Interviewer: The target is an SCP2 domain-containing protein from a Chloroflexota bacterium: MASVADIFKALPSRFNAEKAGSFNASVLFDLSGDDGGQWHVVIANGQCDVGEGSIDNPTATIRMAASDYADMVSGKLNPMAAFMTGKVKVEGDLNTVMKFQQIFGM

The starting design is an 88-residue minibinder: NFYILRLQVFFYKYFRKLDGSEKEREEIKNELKDYFEDIAENYPNSREAFEEIYEQFKAVYKELKEEGLEKRAEIMEELIEVVEEYLQ

Predicted starting complex, target first:
């Protein structure tokens, strides 16, 4: 199983610049439990920048267990089911979360 | 698939009502029908969209059953019936 750090290191390789277009936003992932931590993704100017740690004033914050996030990325957990079972909590702009999923194919 | 992502947001917004009363389940079904009517009116090939939604709902139903979330699985089964109306 890939670690959360490995998932975020690989995230730029999934970035679809055409789907990103002129979209600008920042997403903070606040992942709980073992292998948890905070990670941020900034999308701007047709590029993405991924880093460990928090950022000020993210457009959206996603809170969930690190293991659930890893399962979602690997295809073990259906994202719609994750939302229906309360595994994903979103603070801020839900449309940004949707756009994030489009840009990274998640 | 923009419409799948909108449905994720839909279920996020209705999270607390998914274990709810028959009245709350009817509200969810009616909101879903309104969304499906919008898809049917505005998508050139809406059947393909409904086929994708159907397959996604069945996958979600299976996961809910596997997790023992019987009441939510019952609601999902009702929502599958709604999408079936658009697959005729």
């Amino acid at each position: 199983m890939a670690s959360v750090a490995d998932i975020f290191k690989a995230l730029p390789s999934r970035f679809n610049a055409e789907k990103a277009g002129s979209f600008n936003a920042s997403v903070l992932f606040d992942l709980s439990g073992d292998d948890g931590g905070q990670w941020h993704v900034v999308i701007a100017n047709g590029q993405c920048d991924v880093g460990e740690g928090s950022i000020d004033n993210p457009t959206a914050t996603i809170r969930m267990a690190a293991s659930d996030y890893a399962d979602m990325v690997s295809g073990k957990l259906n994202p719609m089911a994750a939302f229906m079972t309360g595994k994903v909590k979103v603070e801020g702009d839900l449309n940004t979360v949707m756009k994030f999923q489009q840009i990274f194919g998640m | 698939n923009f419409y799948i992502l909108r449905l994720q947001v839909f279920f996020y917004k209705y999270f607390r009502k998914l274990d709810g009363s028959e009245k709350e389940r009817e509200e969810i079904k009616n909101e879903l029908k309104d969304y499906f009517e919008d898809i049917a009116e505005n998508y050139p090939n809406s059947r393909e969209a409904f086929e994708e939604i159907y397959e996604q709902f069945k996958a979600v139903y299976k996961e809910l059953k596997e997790e023992g979330l019987e009441k939510r699985a019952e609601i999902m089964e009702e929502l599958i019936e709604v999408v079936e109306e658009y697959l005729q």

How does it sit?

Designer: All structures and binding changes here are a model's predictions, not measurements. Binder helix 1 lies across a largely hydrophobic target surface including M80, F83, M84, L94 and M98. Helix 3 meets the target between N78 and K87, and helix 4 reaches its M84.

Interviewer: What happens with Q8V, Q56T and R72Y?

Designer: Q8 hydrogen-bonds to target Q101 amid P79, M80 and F83. Q56 grazes target N78 and M80, and R72 bonds to target M84's backbone. Predicted affinity falls. No reliable pose emerges, but losing those hydrogen bonds is a plausible cause.

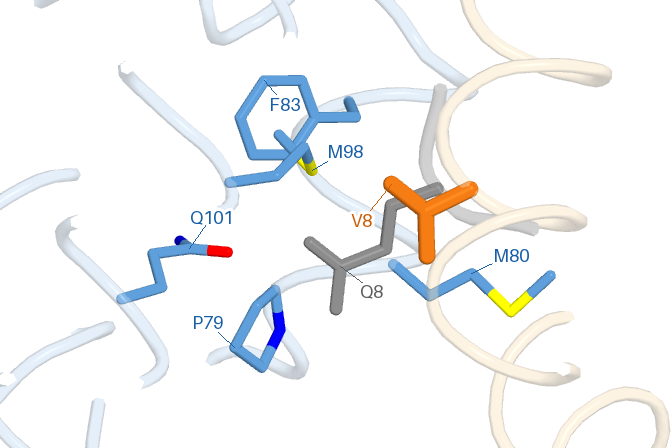
Q8V beside target P79, M80, F83, M98 and Q101, with the old side chain gray, the new orange and the target blue. Here and below, any dashes link polar atoms that lie close in one sampled model; the discussion ignores those that don't recur across predictions.

Interviewer: And I4T with L18V?

Designer: I4 brushes target M80, and L18 rests on target M84. Computed binding goes down sharply. The mutant's placement is uncertain, though smaller side chains may cover those methionines less well.

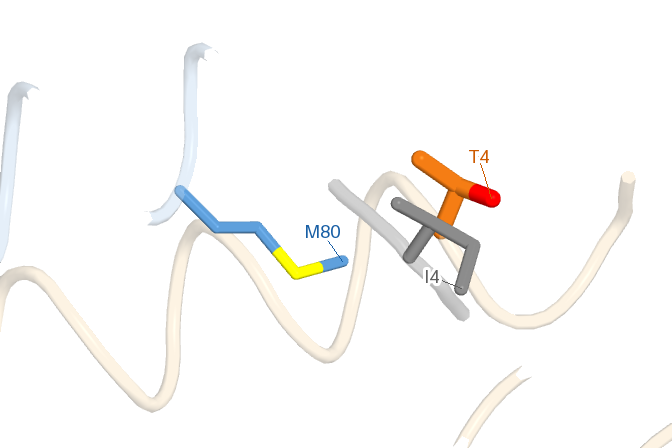
I4T near target M80.

Interviewer: What about I4L, R6K and F57L?

Designer: I4 and R6 skim target M80 and M98 respectively, while F57 presses on M80. Predicted affinity is essentially unchanged, so the parent sequence stays. All the new side chains make only glancing contact, suggesting some tolerance at position 57.

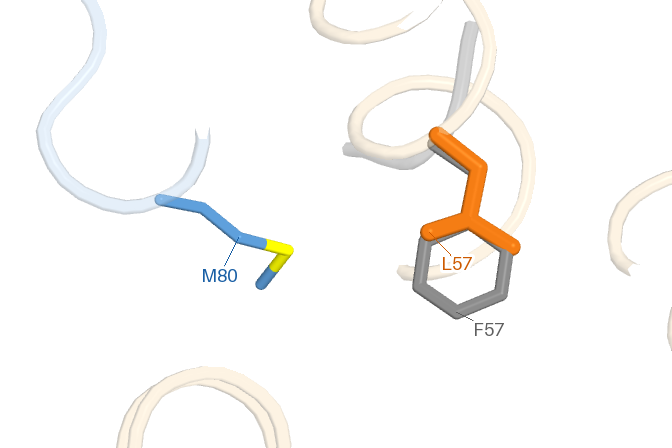
F57L beside target M80.

Interviewer: How do A59I and L69M fare?

Designer: A59 hardly reaches target N78, and L69, in a loop, lies against target T85. Predicted affinity rises, and this becomes the parent sequence. I59 now packs against N78 and M69 keeps T85. Binder L64 and E67 gain target M84 and T85 respectively. The added packing may outweigh losses elsewhere, including binder E63's hydrogen bond to the N78 backbone.

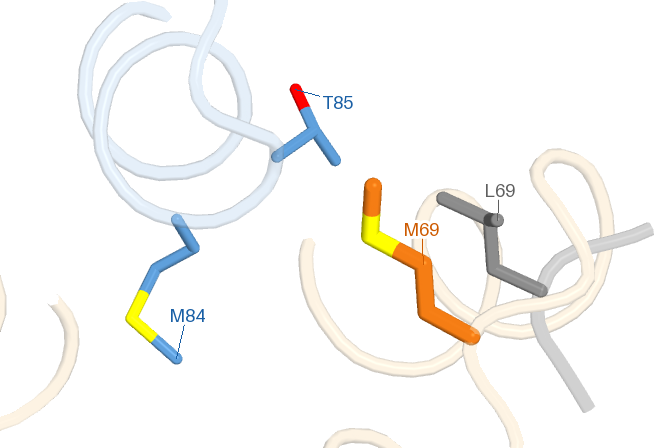
L69M with target M84 and T85.

Interviewer: What do R6W, F11V and I59Y do?

Designer: In this parent sequence, R6 contacts target M98, F11 covers target M80 and M84, and I59 meets target N78. Computed binding drops steeply, with no dependable pose. Valine may leave a gap over the methionines, or the new rings may crowd the interface.

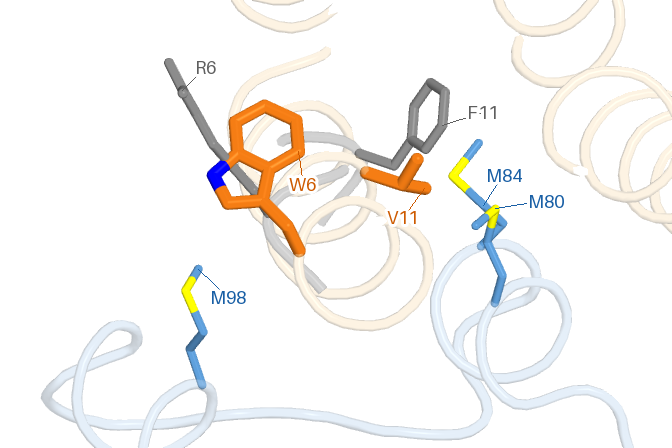
F11V and R6W with target M80, M84 and M98.

Interviewer: And F2E, I4L, R6E and Q56N?

Designer: F2 and R6 lie on target M98, I4 grazes target M80, and Q56 touches M80 while hydrogen-bonding to target N78. Computed binding goes up, and these substitutions carry forward. L4 settles onto M80, N56 keeps the bond, and the glutamates scarcely reach the target. Binder L18 and M76 pick up target M84 as F15 releases it. Repacking may help, but I4L also appears in the neutral mutant, so it cannot take sole credit.

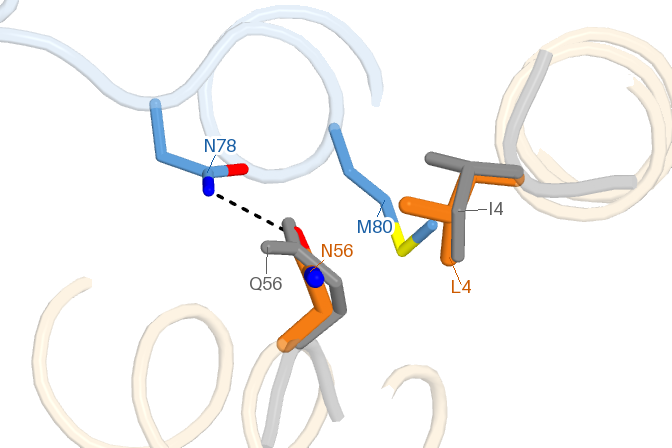
Q56N and I4L beside target N78 and M80.

Interviewer: What about N56D, L64R and R72W?

Designer: N56 bonds to target N78, L64 covers target M84 and T85, and R72 bonds to M84's backbone. There is a large fall in predicted affinity. Without a trustworthy pose, I can only suspect the charge placed at a packing position and the loss of arginine's bond.

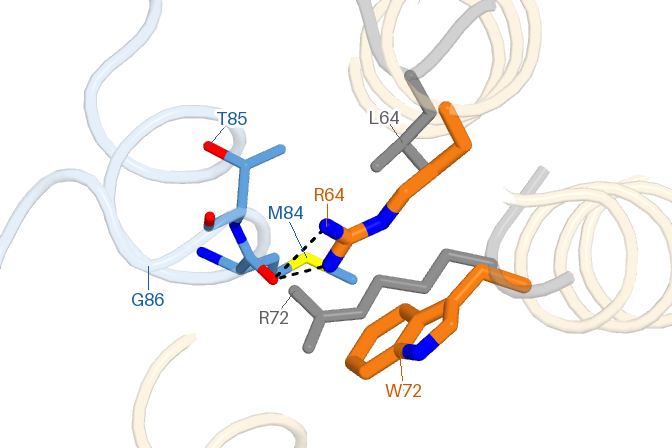
L64R and R72W near target M84, T85 and G86.

Interviewer: Suppose the substitutions are I59Y, V60L and L64F?

Designer: These helix 3 residues meet the target at N78, M80, A81, M84 and T85. Computed binding goes far down, and the pose is unresolved. Every replacement is bigger, so this face may lack room.

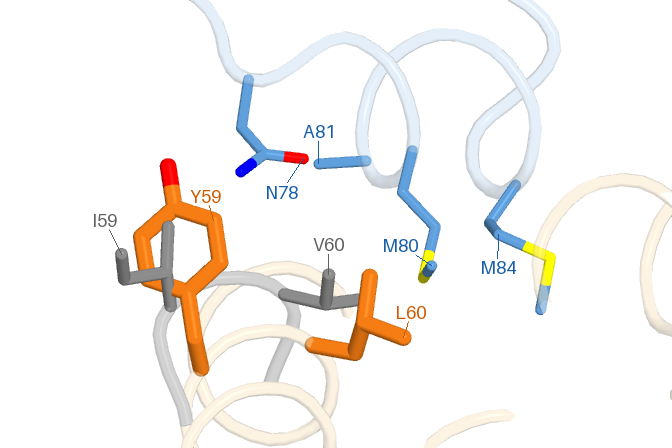
V60L and I59Y with target N78, M80, A81 and M84.

Interviewer: And V9G with I53F?

Designer: V9 sits against target L94 and M98, while I53 has no lasting target contact. Predicted affinity falls. G9 only brushes M98, F53 stays off the target, and binder L5 and Q8 lose some packing. Glycine removes a hydrophobic side chain and may also loosen helix 1.

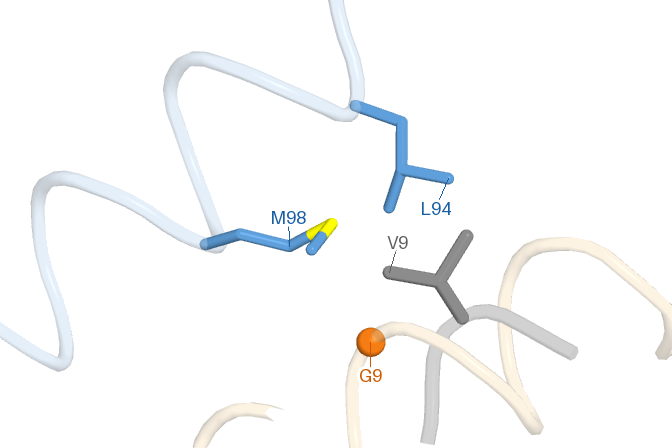
V9G beside target L94 and M98.

Interviewer: What comes of L4M, L5A, L7V and E67D?

Designer: L4 and L7 contact target M80, L5 spans target M98, Q101 and Q102, and E67 forms a salt bridge with target K87. Predicted affinity falls a long way. M4 and A5 disengage and V7 hardly reaches M80, whereas D67 keeps the bridge and adds target T85. That points toward lost helix 1 packing.

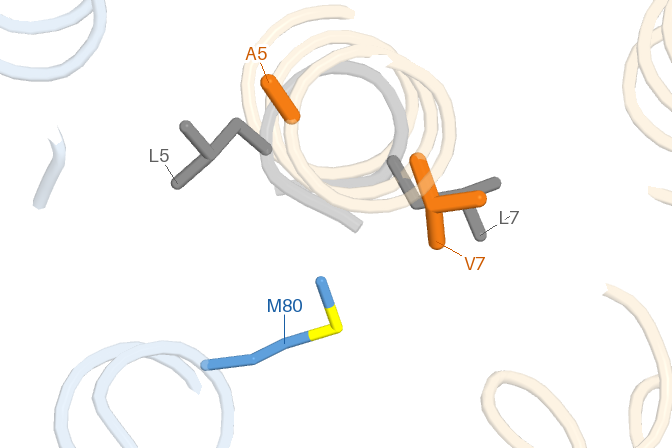
L5A and L7V with target M80, the old binder overlaid on the new pose.

Interviewer: How about V9I, N56G, F57Y and V60S?

Designer: V9 touches target L94 and M98, and N56 bonds to target N78. F57 and V60 share target M80, with V60 also meeting target A81 and M84. Computed binding goes down heavily, leaving no clear pose. Glycine could destabilize helix 3, and serine probably suits that nonpolar patch poorly.

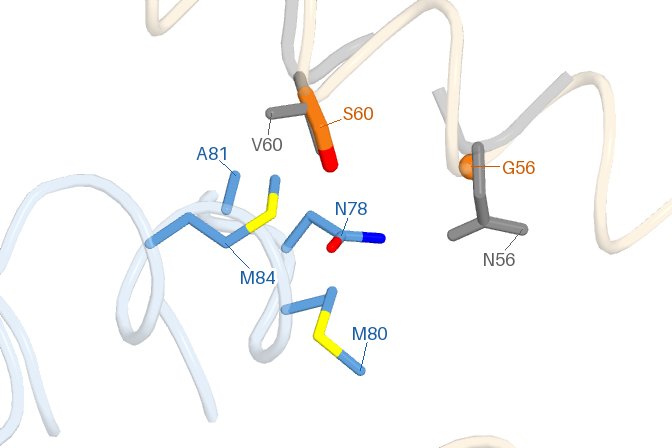
V60S and N56G near target N78, M80, A81 and M84.

Interviewer: And the mutant with L5W and V60A?

Designer: L5 lies on target M98, Q101 and Q102, and V60 on target M80, A81 and M84. The fall in predicted affinity is large. W5 trades M98 for target G105 and M106, while A60 retains only A81. The extra reach apparently cannot replace the methionine contacts.

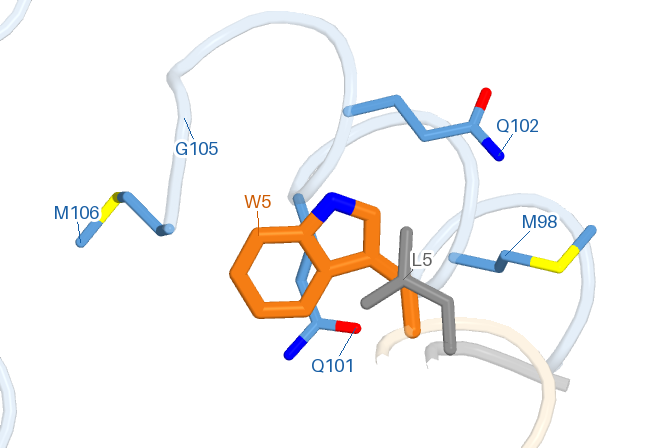
L5W among target M98, Q101, Q102, G105 and M106.

Interviewer: What about N56Q, M69L and R72K?

Designer: N56 bonds to target N78, M69 touches target T85, and R72 bonds to target M84's backbone. Computed binding goes down. Q56 and L69 preserve their contacts, but the shorter K72 loses its bond, making it the likeliest cause. Binder L18 and L64 also slip off M84, although F15 gains it.

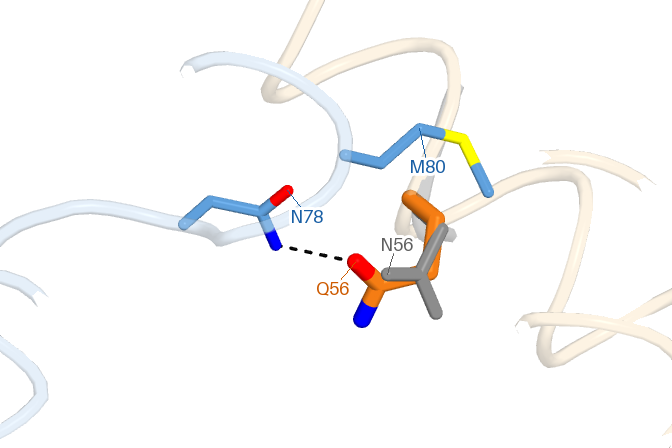
N56Q beside target N78 and M80.

Interviewer: How do L4I, L5R, Y12I and R72W behave?

Designer: L4 contacts target M80, L5 the patch around target M98, and R72 target M84's backbone. Y12 nestles against target F83, V90 and L94, hydrogen-bonding to V90's backbone. Predicted affinity falls sharply. I12 still packs but cannot make that bond, I4 loosens, W72 disengages, and R5 approaches the like-charged target K19. Binder Q8 also loses its bond to target Q101. Any of these could contribute.

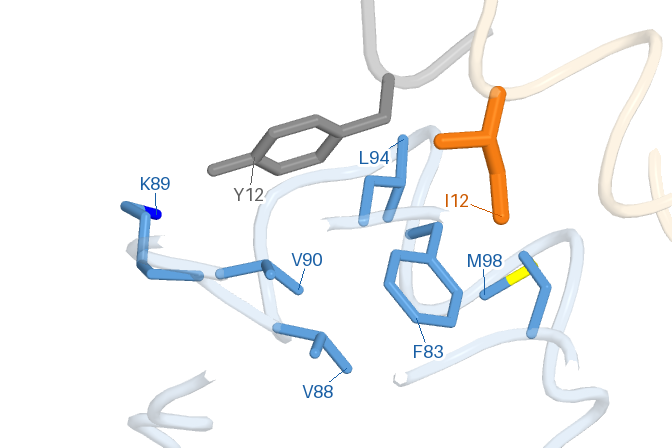
Y12I with target F83, V88, K89, V90, L94 and M98.

Interviewer: And Y12I with L4F and Q8V?

Designer: L4 rests on target M80, while Q8 and Y12 combine packing with bonds to target Q101 and V90. Computed binding goes down steeply. F4 only grazes M80, V8 loses stable contact, and I12 keeps target F83 and L94 but not V90. The missing polar anchors probably matter.

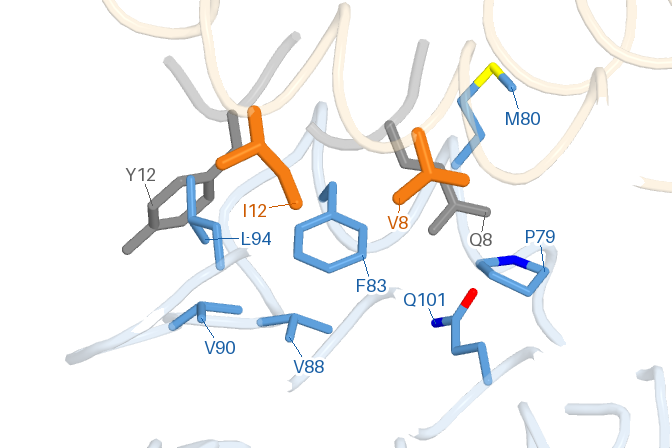
Y12I and Q8V near target P79, M80, F83, V90, L94 and Q101.

Interviewer: What happens with F11L, S21T and P44S?

Designer: F11 covers target M80 and M84, while S21 and P44 sit in loops without persistent target contact. Predicted affinity rises, giving a new parent sequence. L11 keeps both methionines, and T21 and S44 remain off the interface. Binder E67 gains target T85, while Q8, F15 and L18 shed some packing. These contacts do not clearly explain the gain.

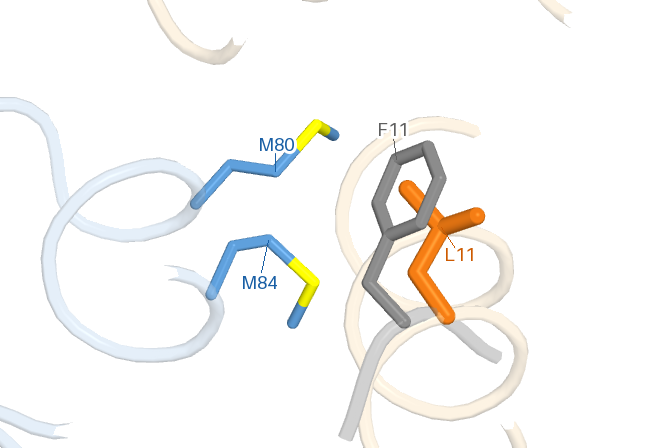
F11L beside target M80 and M84.

Interviewer: Which design comes out best overall?

Designer: That mutant, with a confidently modelled interface and predicted affinity far above the start. It carries F2E, I4L, R6E, F11L, S21T, P44S, Q56N, A59I and L69M: NEYLLELQVFLYKYFRKLDGTEKEREEIKNELKDYFEDIAENYSNSREAFEEIYENFKIVYKELKEEGMEKRAEIMEELIEVVEEYLQ

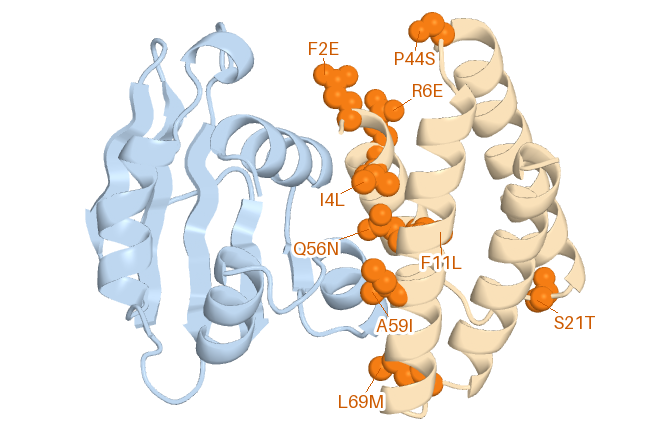
The final complex, with the target pale blue, the binder pale orange and side chains that differ from the start as orange spheres.

Interviewer: So what does this target want from a binder?

Designer: The predictions favor well-fitted hydrophobic cover for its methionines: binder L5 and V9 on target M98, and binder L11, F15, V60 and L64 over the target's M80 and M84 patch. Binder I59 and M69 extend the packing to target N78 and T85.

They also favor keeping the polar anchors: binder Q8 to target Q101, N56 to target N78, Y12 and R72 to the target backbone at V90 and M84, and an acidic residue at binder position 67 facing target K87.

Since the substitutions come in groups, individual roles remain inferences. Still, the predictions argue against stripping those hydrogen bonds, putting very small residues at binder positions 5, 9 or 60, adding positive charge at 5 or 64, and crowding 59, 60 and 64 with bulkier side chains.